Our target was a reverse transcriptase zinc-binding domain-containing protein from Brassicaceae, possibly a single domain of it. The site lay mainly along a helix and the loops on either side, and the binder was a nanobody of 117 residues.

Here is the target sequence: MLNWNVVVDYSCVLCRQPLESRGHLFFTCLYSAEIWTALTCKLLTHKFTTYWDSIIKLLTDRSLGLERLFLTRYTFQLTLHSIWKERNGRRHGEMHASSAQQIRVLDKPFRNRVSSIGEQGDKRYDACMQVWFGSR

And here is the starting nanobody: QVQLQESGGGLVQPGGSLRLSCAASGSISSDYHVGWYRQAPGKQREPVAISIREDSLFYAEPVKGRFTISRDNAQNKVYLQMNSLKPEDTAVYYCWLELYDRSPPSWGQGTQVTVSS

The predicted pose of the binder on its target:
């Protein structure tokens, strides 16, 4: 890198702010904040935040209850993966997905899991999906 | 830590309107998320309206089309215009503000809104 006279662009490809970082990508960047807020603000209620350190604490916050804690952890994993994949795709010239498209894509696994779980009769996941759809 | 003070609550008849105001003690910039939450008696505090910076607005489903969040960064104020009020909108309303490098968010002390005949 340093010996190649290559201009390195450290800006965020998702929102075009001058400097990308982990704390920016997750979830203060406008693009990622829109996705995270749409998926979690009604799930987390008064504990909703876009700040990384606070979100990490929420992943072990048993006061959320079993259903909301599971959903928070699962949504966190899915959202991290999708944002990272989109960021990397854009840096390699791939087509852009809007935040609205990502929100729809991320909701689909919950719908698929509810269908599969209901067929298996697992009442624990019925409660989780009631919480998920009630927080939409 | 920014301090927040709500005002504009009160008693109003169904179908009426109120405008809530929230004064911030420090500068609000476009990098702040701002919002309004509410808590009805015996219920958990819930989001009503959230503005992700100045760009994206999220409203709770029961208030869509009736409530509008706005901000005035020059005056360090956040507003919630509430129209077509219903008895189920009765709650304490809290101003909420978050900057990406600070946690937890700042909260106001709340203002009571009562919608009753």
């Amino acid at each position: 890198m340093l010996n190649w006279n290559v201009v390195v662009d450290y800006s965020c490809v998702l929102c075009r702010q001058p400097l990308e970082s982990r704390g920016h990508l997750f979830f203060t960047c406008l693009y990622s904040a829109e996705i995270w807020t749409a998926l979690t603000c009604k799930l987390l209620t008064h504990k909703f935040t876009t700040y990384w350190d606070s979100i990490i604490k929420l992943l072990t916050d048993r006061s959320l209850g079993l259903e909301r804690l599971f959903l928070t952890r699962y949504t966190f994993q899915l959202t991290l993966h999708s944002i990272w994949k989109e960021r990397n795709g854009r840096r390699h010239g791939e087509m852009h997905a809007s935040s609205a498209q990502q929100i729809r894509v991320l909701d689909k696994p919950f719908r698929n899991r509810v269908s599969s779980i209901g067929e298996q009769g697992d009442k624990r996941y019925d409660a989780c999906m009631q919480v998920w759809f009630g927080s939409r | 830590q920014v301090q927040l003070q709500e005002s504009g609550g009160g008693l109003v008849q169904p179908g009426g309107s109120l405008r809530l105001s929230c004064a911030a003690s420090g500068s609000i910039s476009s990098d702040y998320h701002v919002g309004w939450y509410r808590q009805a008696p015996g219920k958990q505090r819930e989001p009503v309206a959230i503005s992700i910076r100045e760009d994206s607005l999220f409203y709770a489903e029961p208030v869509k089309g009736r409530f509008t969040i706005s901000r005035d960064n020059a005056q360090n104020k956040v507003y919630l215009q509430m129209n077509s009020l219903k008895p189920e909108d009765t709650a304490v309303y809290y101003c909420w503000l978050e900057l990406y490098d600070r946690s937890p968010p700042s909260w106001g002390q709340g203002t009571q809104v009562t919608v009753s005949s």

Every structure and outcome I'll describe was computed from a predicted interface, and none was measured. Residues are numbered sequentially along each chain, without an antibody numbering scheme.

At the start, the binder's CDR2 lay against the target helix around E34, T37 and C41. CDR1 and CDR3 met the target loop from F48 to Y51, while the framework rested against the target's K42 and H46. In each round, a script made mutations in the best design so far, which I'll call the current lead.

Round one changed I to V at position 52 and E to R at position 98. The complex was predicted to hold together far less tightly than the starting one. The binder's I52 had rested on target T37, and its E98 had hydrogen-bonded to target T49 and T50, including the T50 backbone. Arginine cannot accept hydrogen bonds as glutamate does, which may explain the loss, but the variant had no reliable pose in which to check.

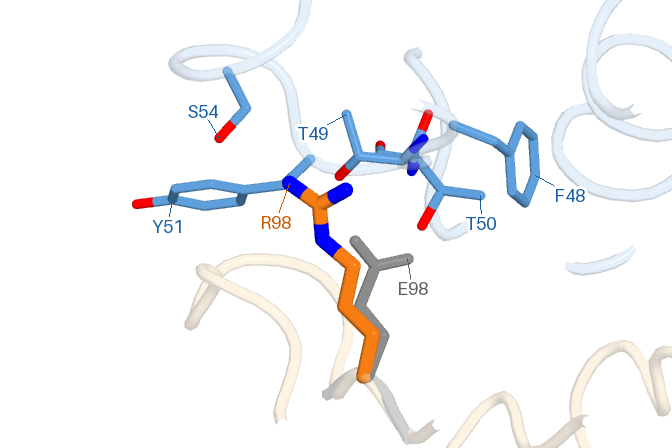
E to R at position 98, overlaid on the earlier pose near target T49 and T50, with the old side chain gray, the new one orange and target residues blue. Each close-up shows one of several predicted models, with close polar atoms joined by dashes; some don't hold up in repeat predictions, and the text doesn't count them.

Round two tried S to K at position 56 and Y to R at position 100. By prediction, these may have made the binder far less potent at binding. S56 had hydrogen-bonded to target E34, and Y100 had leaned on target T28. Lysine beside glutamate sounds attractive, but perhaps a long side chain could not fit where serine did. The variant could not be placed with confidence.

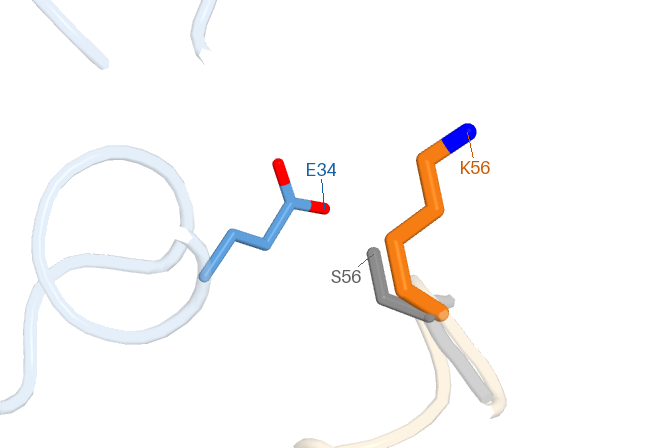
S to K at position 56, overlaid on the earlier pose beside target E34.

Round three changed H to N at position 33 and S to E at position 103. The variant's predicted affinity increased, and it became the current lead. In CDR1, the smaller N33 kept the hydrogen bond to target T50 without histidine's packing. In CDR3, E103 lost serine's hydrogen bond to target S54 and only grazed Y51. Meanwhile the binder's Y100 gained contact with target A33, and its P104 with target Y51. CDR3 may have settled more favorably, though neither mutation can take sole credit.

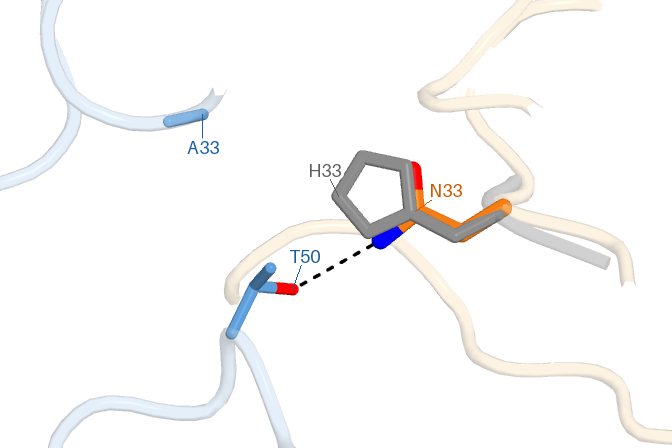
H to N at position 33, with target A33 and T50.

Round four brought F to I at position 58 and E to R at position 103. These probably made little difference to predicted binding, and the lead stayed. F58 had covered target E34, T37 and A38, whereas isoleucine kept only T37, and R103 lost the light touch on target Y51. The packing gained in round three disappeared, but binder I50 reached target T37 and binder R53 hydrogen-bonded to the target's T28 backbone. Gains and losses may have cancelled.

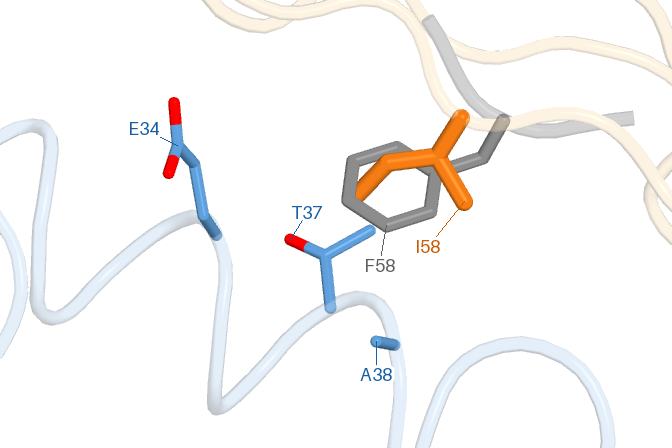
F to I at position 58, with target E34, T37 and A38.

Round five examined F to L at position 58 with R to Y at position 102, and the result was a large loss in computed binding. F58 had lain along the target helix, while R102 had only brushed target Y51. No dependable pose emerged. Since isoleucine had just been tolerated at 58, losing the aromatic ring is not a sufficient explanation.

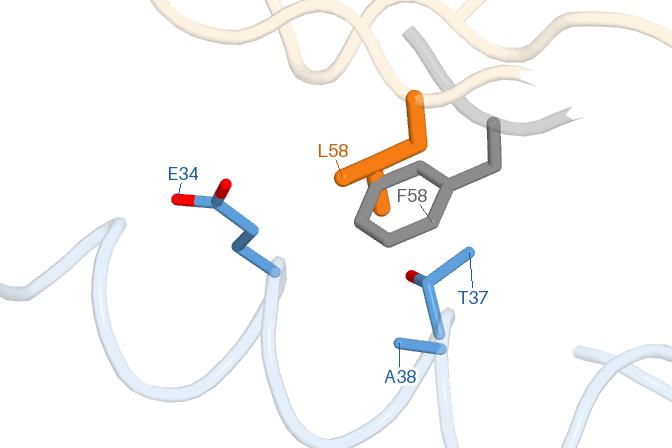
F to L at position 58, with target E34, T37 and A38.

Round six changed F to W at position 58 and Y to E at position 100. The modelled complex was far less tight than the lead's, and its geometry was uncertain. In the lead, Y100 hydrogen-bonded to the target's F27 backbone and nestled against F27, A33 and T50. A charge may have suited that partly nonpolar patch poorly, or tryptophan may have crowded the target helix where F58 had sat.

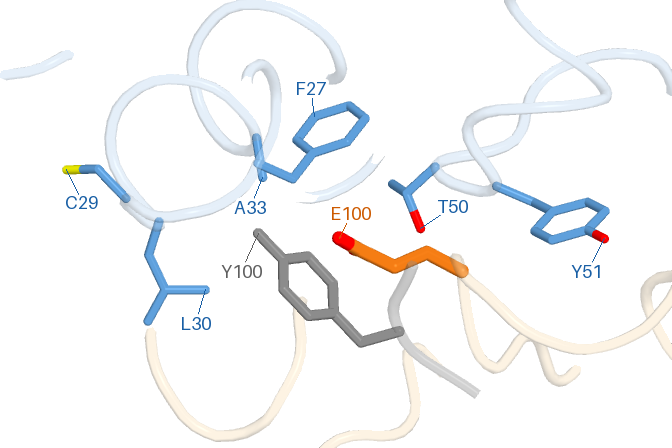
Y to E at position 100, overlaid on the earlier pose near target F27, A33 and T50.

Round seven combined D to W at position 55, W to Y at position 96 and E to I at position 103. The prediction suggested a far less potent binder, with no settled placement. D55 had touched target L30, W96 had pressed against target F48, and E103 had skimmed target Y51. Shrinking the aromatic partner of F48 was one possible cause, but the effects could not be separated.

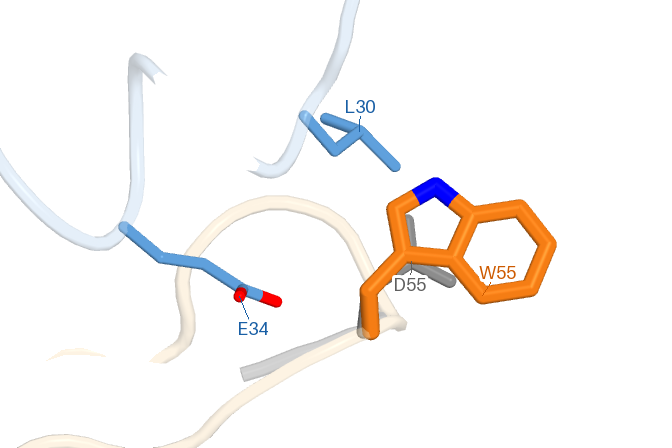
D to W at position 55, overlaid on the earlier pose near target L30 and E34.

Round eight changed I to F at position 50 and S to R at position 56. Predicted affinity decreased sharply, and no trustworthy pose remained. I50 had fitted against target C41 and F48, and S56 had bonded to target E34. Both replacements were bulkier, so I would infer that this face of CDR2 had little room to spare.

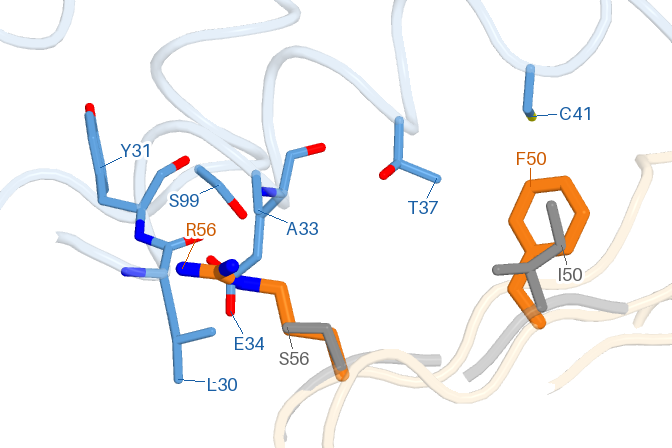
I to F at position 50 and S to R at position 56, overlaid on the earlier pose near target E34, T37 and C41.

Round nine tried I to V at position 50 and I to K at position 52. The pair probably impaired binding severely, according to the prediction, and left the binder's position unresolved. Valine shortened the side chain that had met target C41 and F48, while lysine put a charge where isoleucine had met target T37. Either could have disturbed the close nonpolar fit.

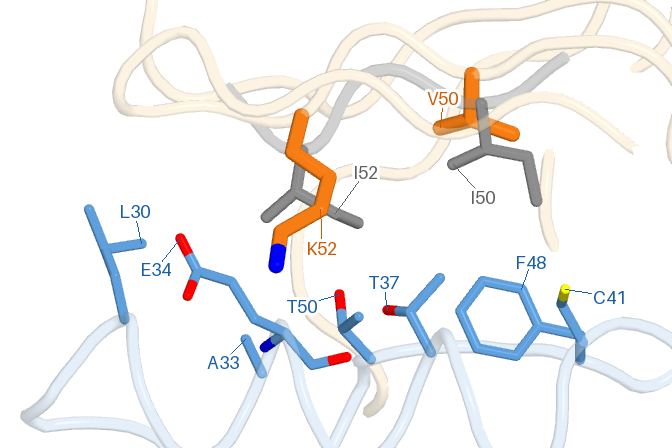
I to V at position 50 and I to K at position 52, overlaid on the earlier pose near target T37, C41 and F48.

Round ten examined R to P at position 53 with R to V at position 102, and computed binding showed a large loss against the lead. These arginines had only grazed target L30 and Y51, respectively, so their contacts do not explain it, and there was no credible new pose. Proline restricts the backbone and might have distorted CDR2.

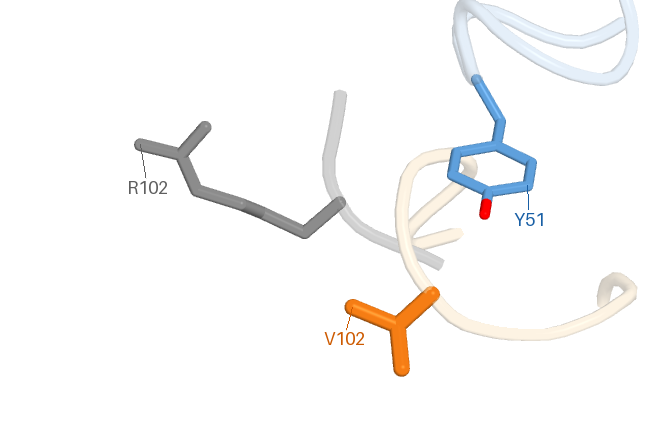
R to V at position 102, overlaid on the earlier pose beside target Y51.

Round eleven changed W to M at position 96 and Y to W at position 100. The partners were predicted to bind far less tightly, in no well-defined arrangement. Methionine removed the broad ring that had met target F48, and tryptophan lacked tyrosine's hydroxyl, a likely partner for the target's F27 backbone. Staying hydrophobic was apparently no guarantee of a fit.

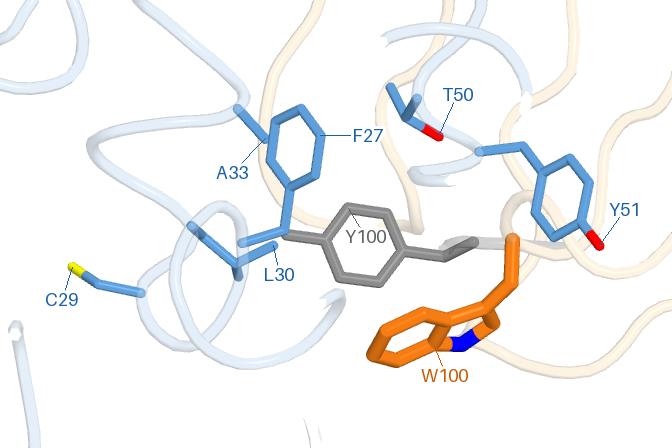
Y to W at position 100, overlaid on the earlier pose near target F27, A33 and T50.

Round twelve combined N to T at position 33, R to Y at position 102 and E to F at position 103. These may have rendered the binder far less potent, the prediction indicated. Threonine might have missed the hydrogen bond that N33 made to target T50. The other mutations put rings where charged residues had scarcely reached target Y51, and without a reliable pose there was no evidence that they stacked on it.

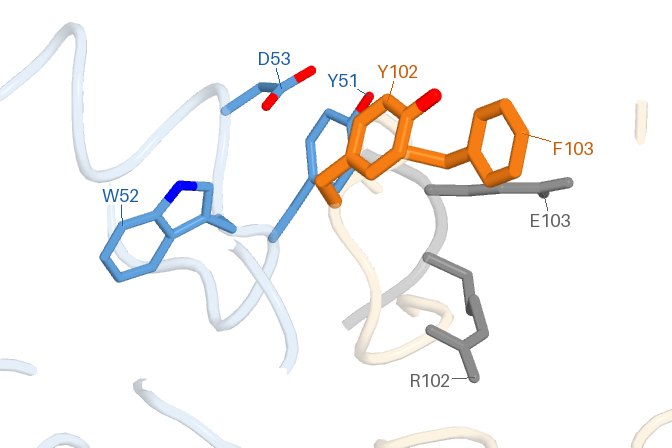
R to Y at position 102 and E to F at position 103, overlaid on the earlier pose near target Y51, W52 and D53.

Round thirteen changed N to S at position 33, Y to L at position 100 and R to Q at position 102. Expected affinity decreased greatly, and the placement was again uncertain. Serine may have been too short to reach target T50, and a leucine side chain could not hydrogen-bond to target F27. R102 had little contact to lose.

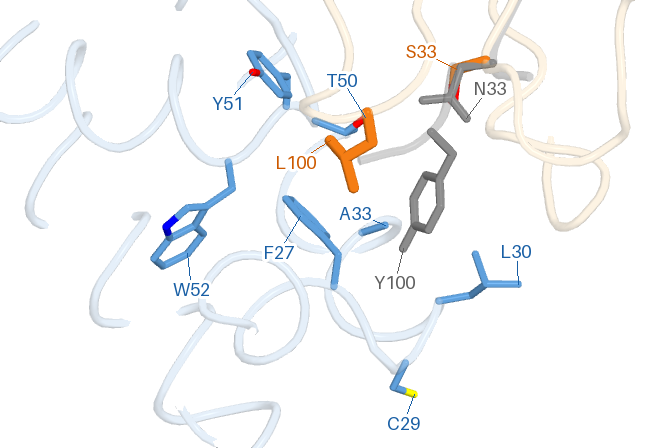
N to S at position 33 and Y to L at position 100, overlaid on the earlier pose near target F27, A33 and T50.

Round fourteen brought D to I at position 31, D to R at position 55 and P to E at position 104. Together they probably improved binding, as modelled, and all were carried into the new lead. The local contacts explained little: position 31 still had no lasting contact, R55 lay on target L30 as aspartate had, and E104 traded proline's packing on target Y51 for a light touch on Y51 and S54.

Elsewhere, binder Y32 met target T28, binder R53 bonded to that residue's backbone, and binder E98 reached target Y51, while binder Y100 left target A33. The benefit may have come indirectly, through a shift in the loops.

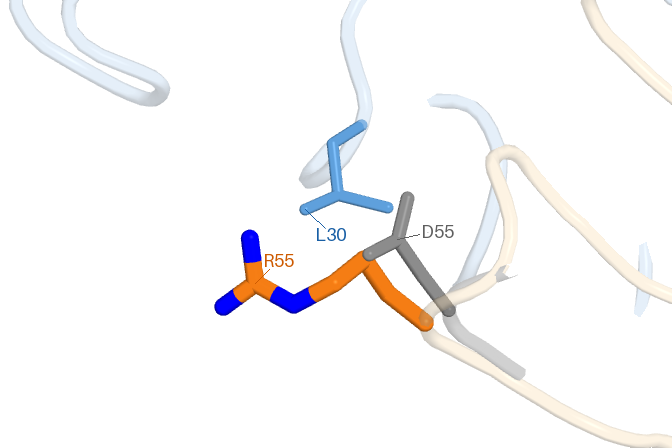
D to R at position 55, with target L30.

Round fifteen examined F to S at position 58, L to I at position 99 and R to F at position 102. The result was a loss in predicted binding relative to the new lead. Position 99 kept its backbone hydrogen bond to target Y51, and position 102 still only brushed that residue. The clearest change was at 58, where serine gave up the packing on target T37 and A38 and scarcely reached C41. That suggested the helix needed a substantial nonpolar partner.

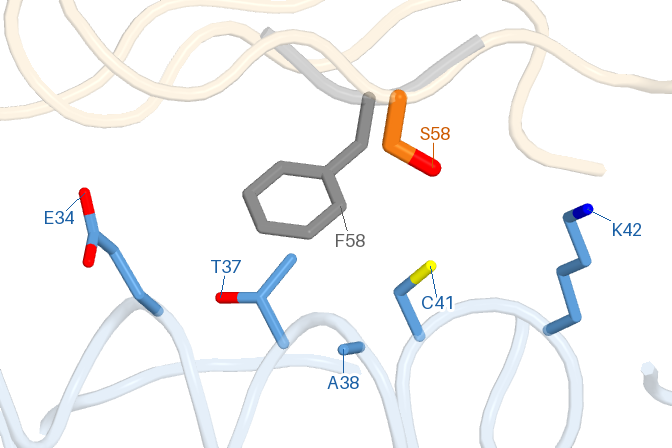
F to S at position 58, with target T37, A38 and C41.

Round sixteen changed R to W at position 53 and Y to S at position 100. The complex was predicted to be tighter, and this variant became the current lead. W53 kept the hydrogen bond to the target's T28 backbone and the contact with L30, and added packing on target Q17. Tryptophan offers both a broad surface and a hydrogen-bond donor, which plausibly suited this spot, though it was not tested alone. By now Y100 had no persistent target contact, and neither did serine, which may be why tyrosine could be spared here.

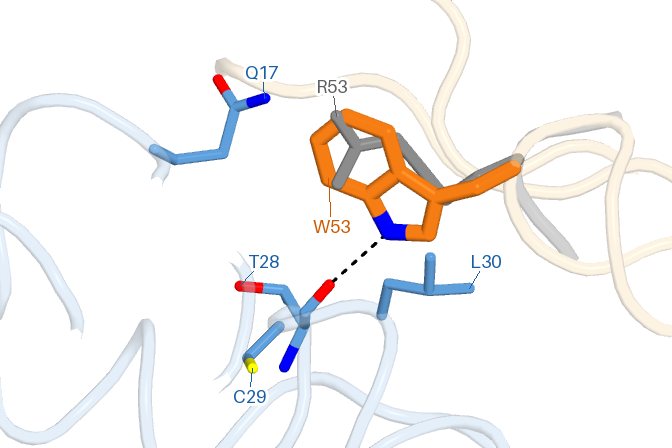
R to W at position 53, with target Q17, T28, C29 and L30.

Round seventeen tried I to Q at position 52 and R to V at position 102. By prediction, these may have left the binder far less potent than the lead, with no convincing pose. I52 had sat against target A33 and T37, while R102 remained at the fringe of target Y51. Burying a polar amide against the helix may have been costly, although an effect from position 102 could not be excluded.

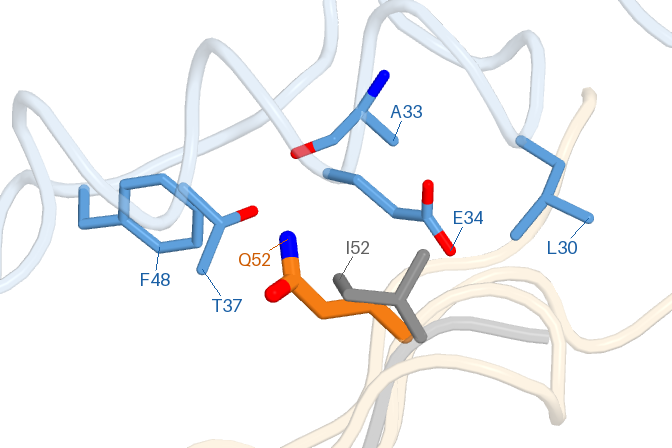
I to Q at position 52, overlaid on the earlier pose near target A33 and T37.

The best design overall was therefore the one from round sixteen, with far better predicted binding than the start and a confidently modelled interface. It carried N33 and E103 from round three, I31, R55 and E104 from round fourteen, and W53 and S100 from round sixteen.

Here is its sequence: QVQLQESGGGLVQPGGSLRLSCAASGSISSIYNVGWYRQAPGKQREPVAISIWERSLFYAEPVKGRFTISRDNAQNKVYLQMNSLKPEDTAVYYCWLELSDREEPSWGQGTQVTVSS

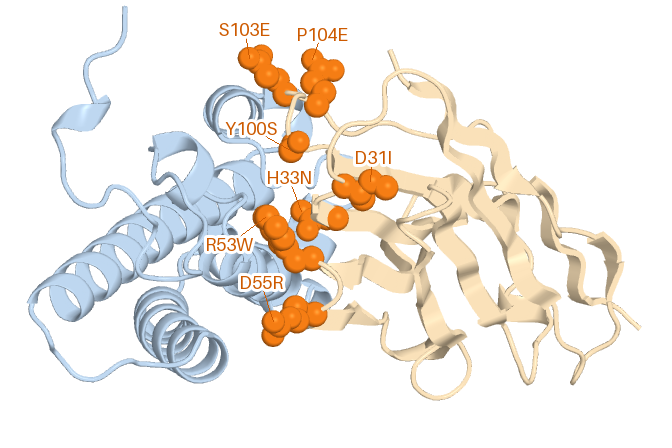
The whole final complex, with the target pale blue, the binder pale orange and side chains that differ from the start as orange spheres.

So what did this target want from a binder? Along its helix and nearby F48, the predictions favored nonpolar side chains: isoleucine at binder positions 50 and 52, tryptophan at 96, and phenylalanine at 58, where isoleucine was tolerated in one combination. They favored tryptophan at 53 against target Q17, T28 and L30. The best design also kept well-matched polar partners, with binder S56 bonding to target E34, binder N33 to target T50, and binder E98 to target T49 and T50. Its framework residues Y37, R45 and W107 gathered around target H46, though they were never varied.

The predictions disfavored combinations that put long positive side chains at 56 or 98, polar ones at 52, a different size at 50 or 96, proline at 53 or serine at 58. Every variant that replaced R102 also fared worse despite its slight contact, and Y100 was replaced successfully only after it had lost its hold on the target. Because mutations always came in groups, these preferences remain inferences. On balance, the predictions favored preserving the snug nonpolar center and its hydrogen bonds, while adding contact at the rim.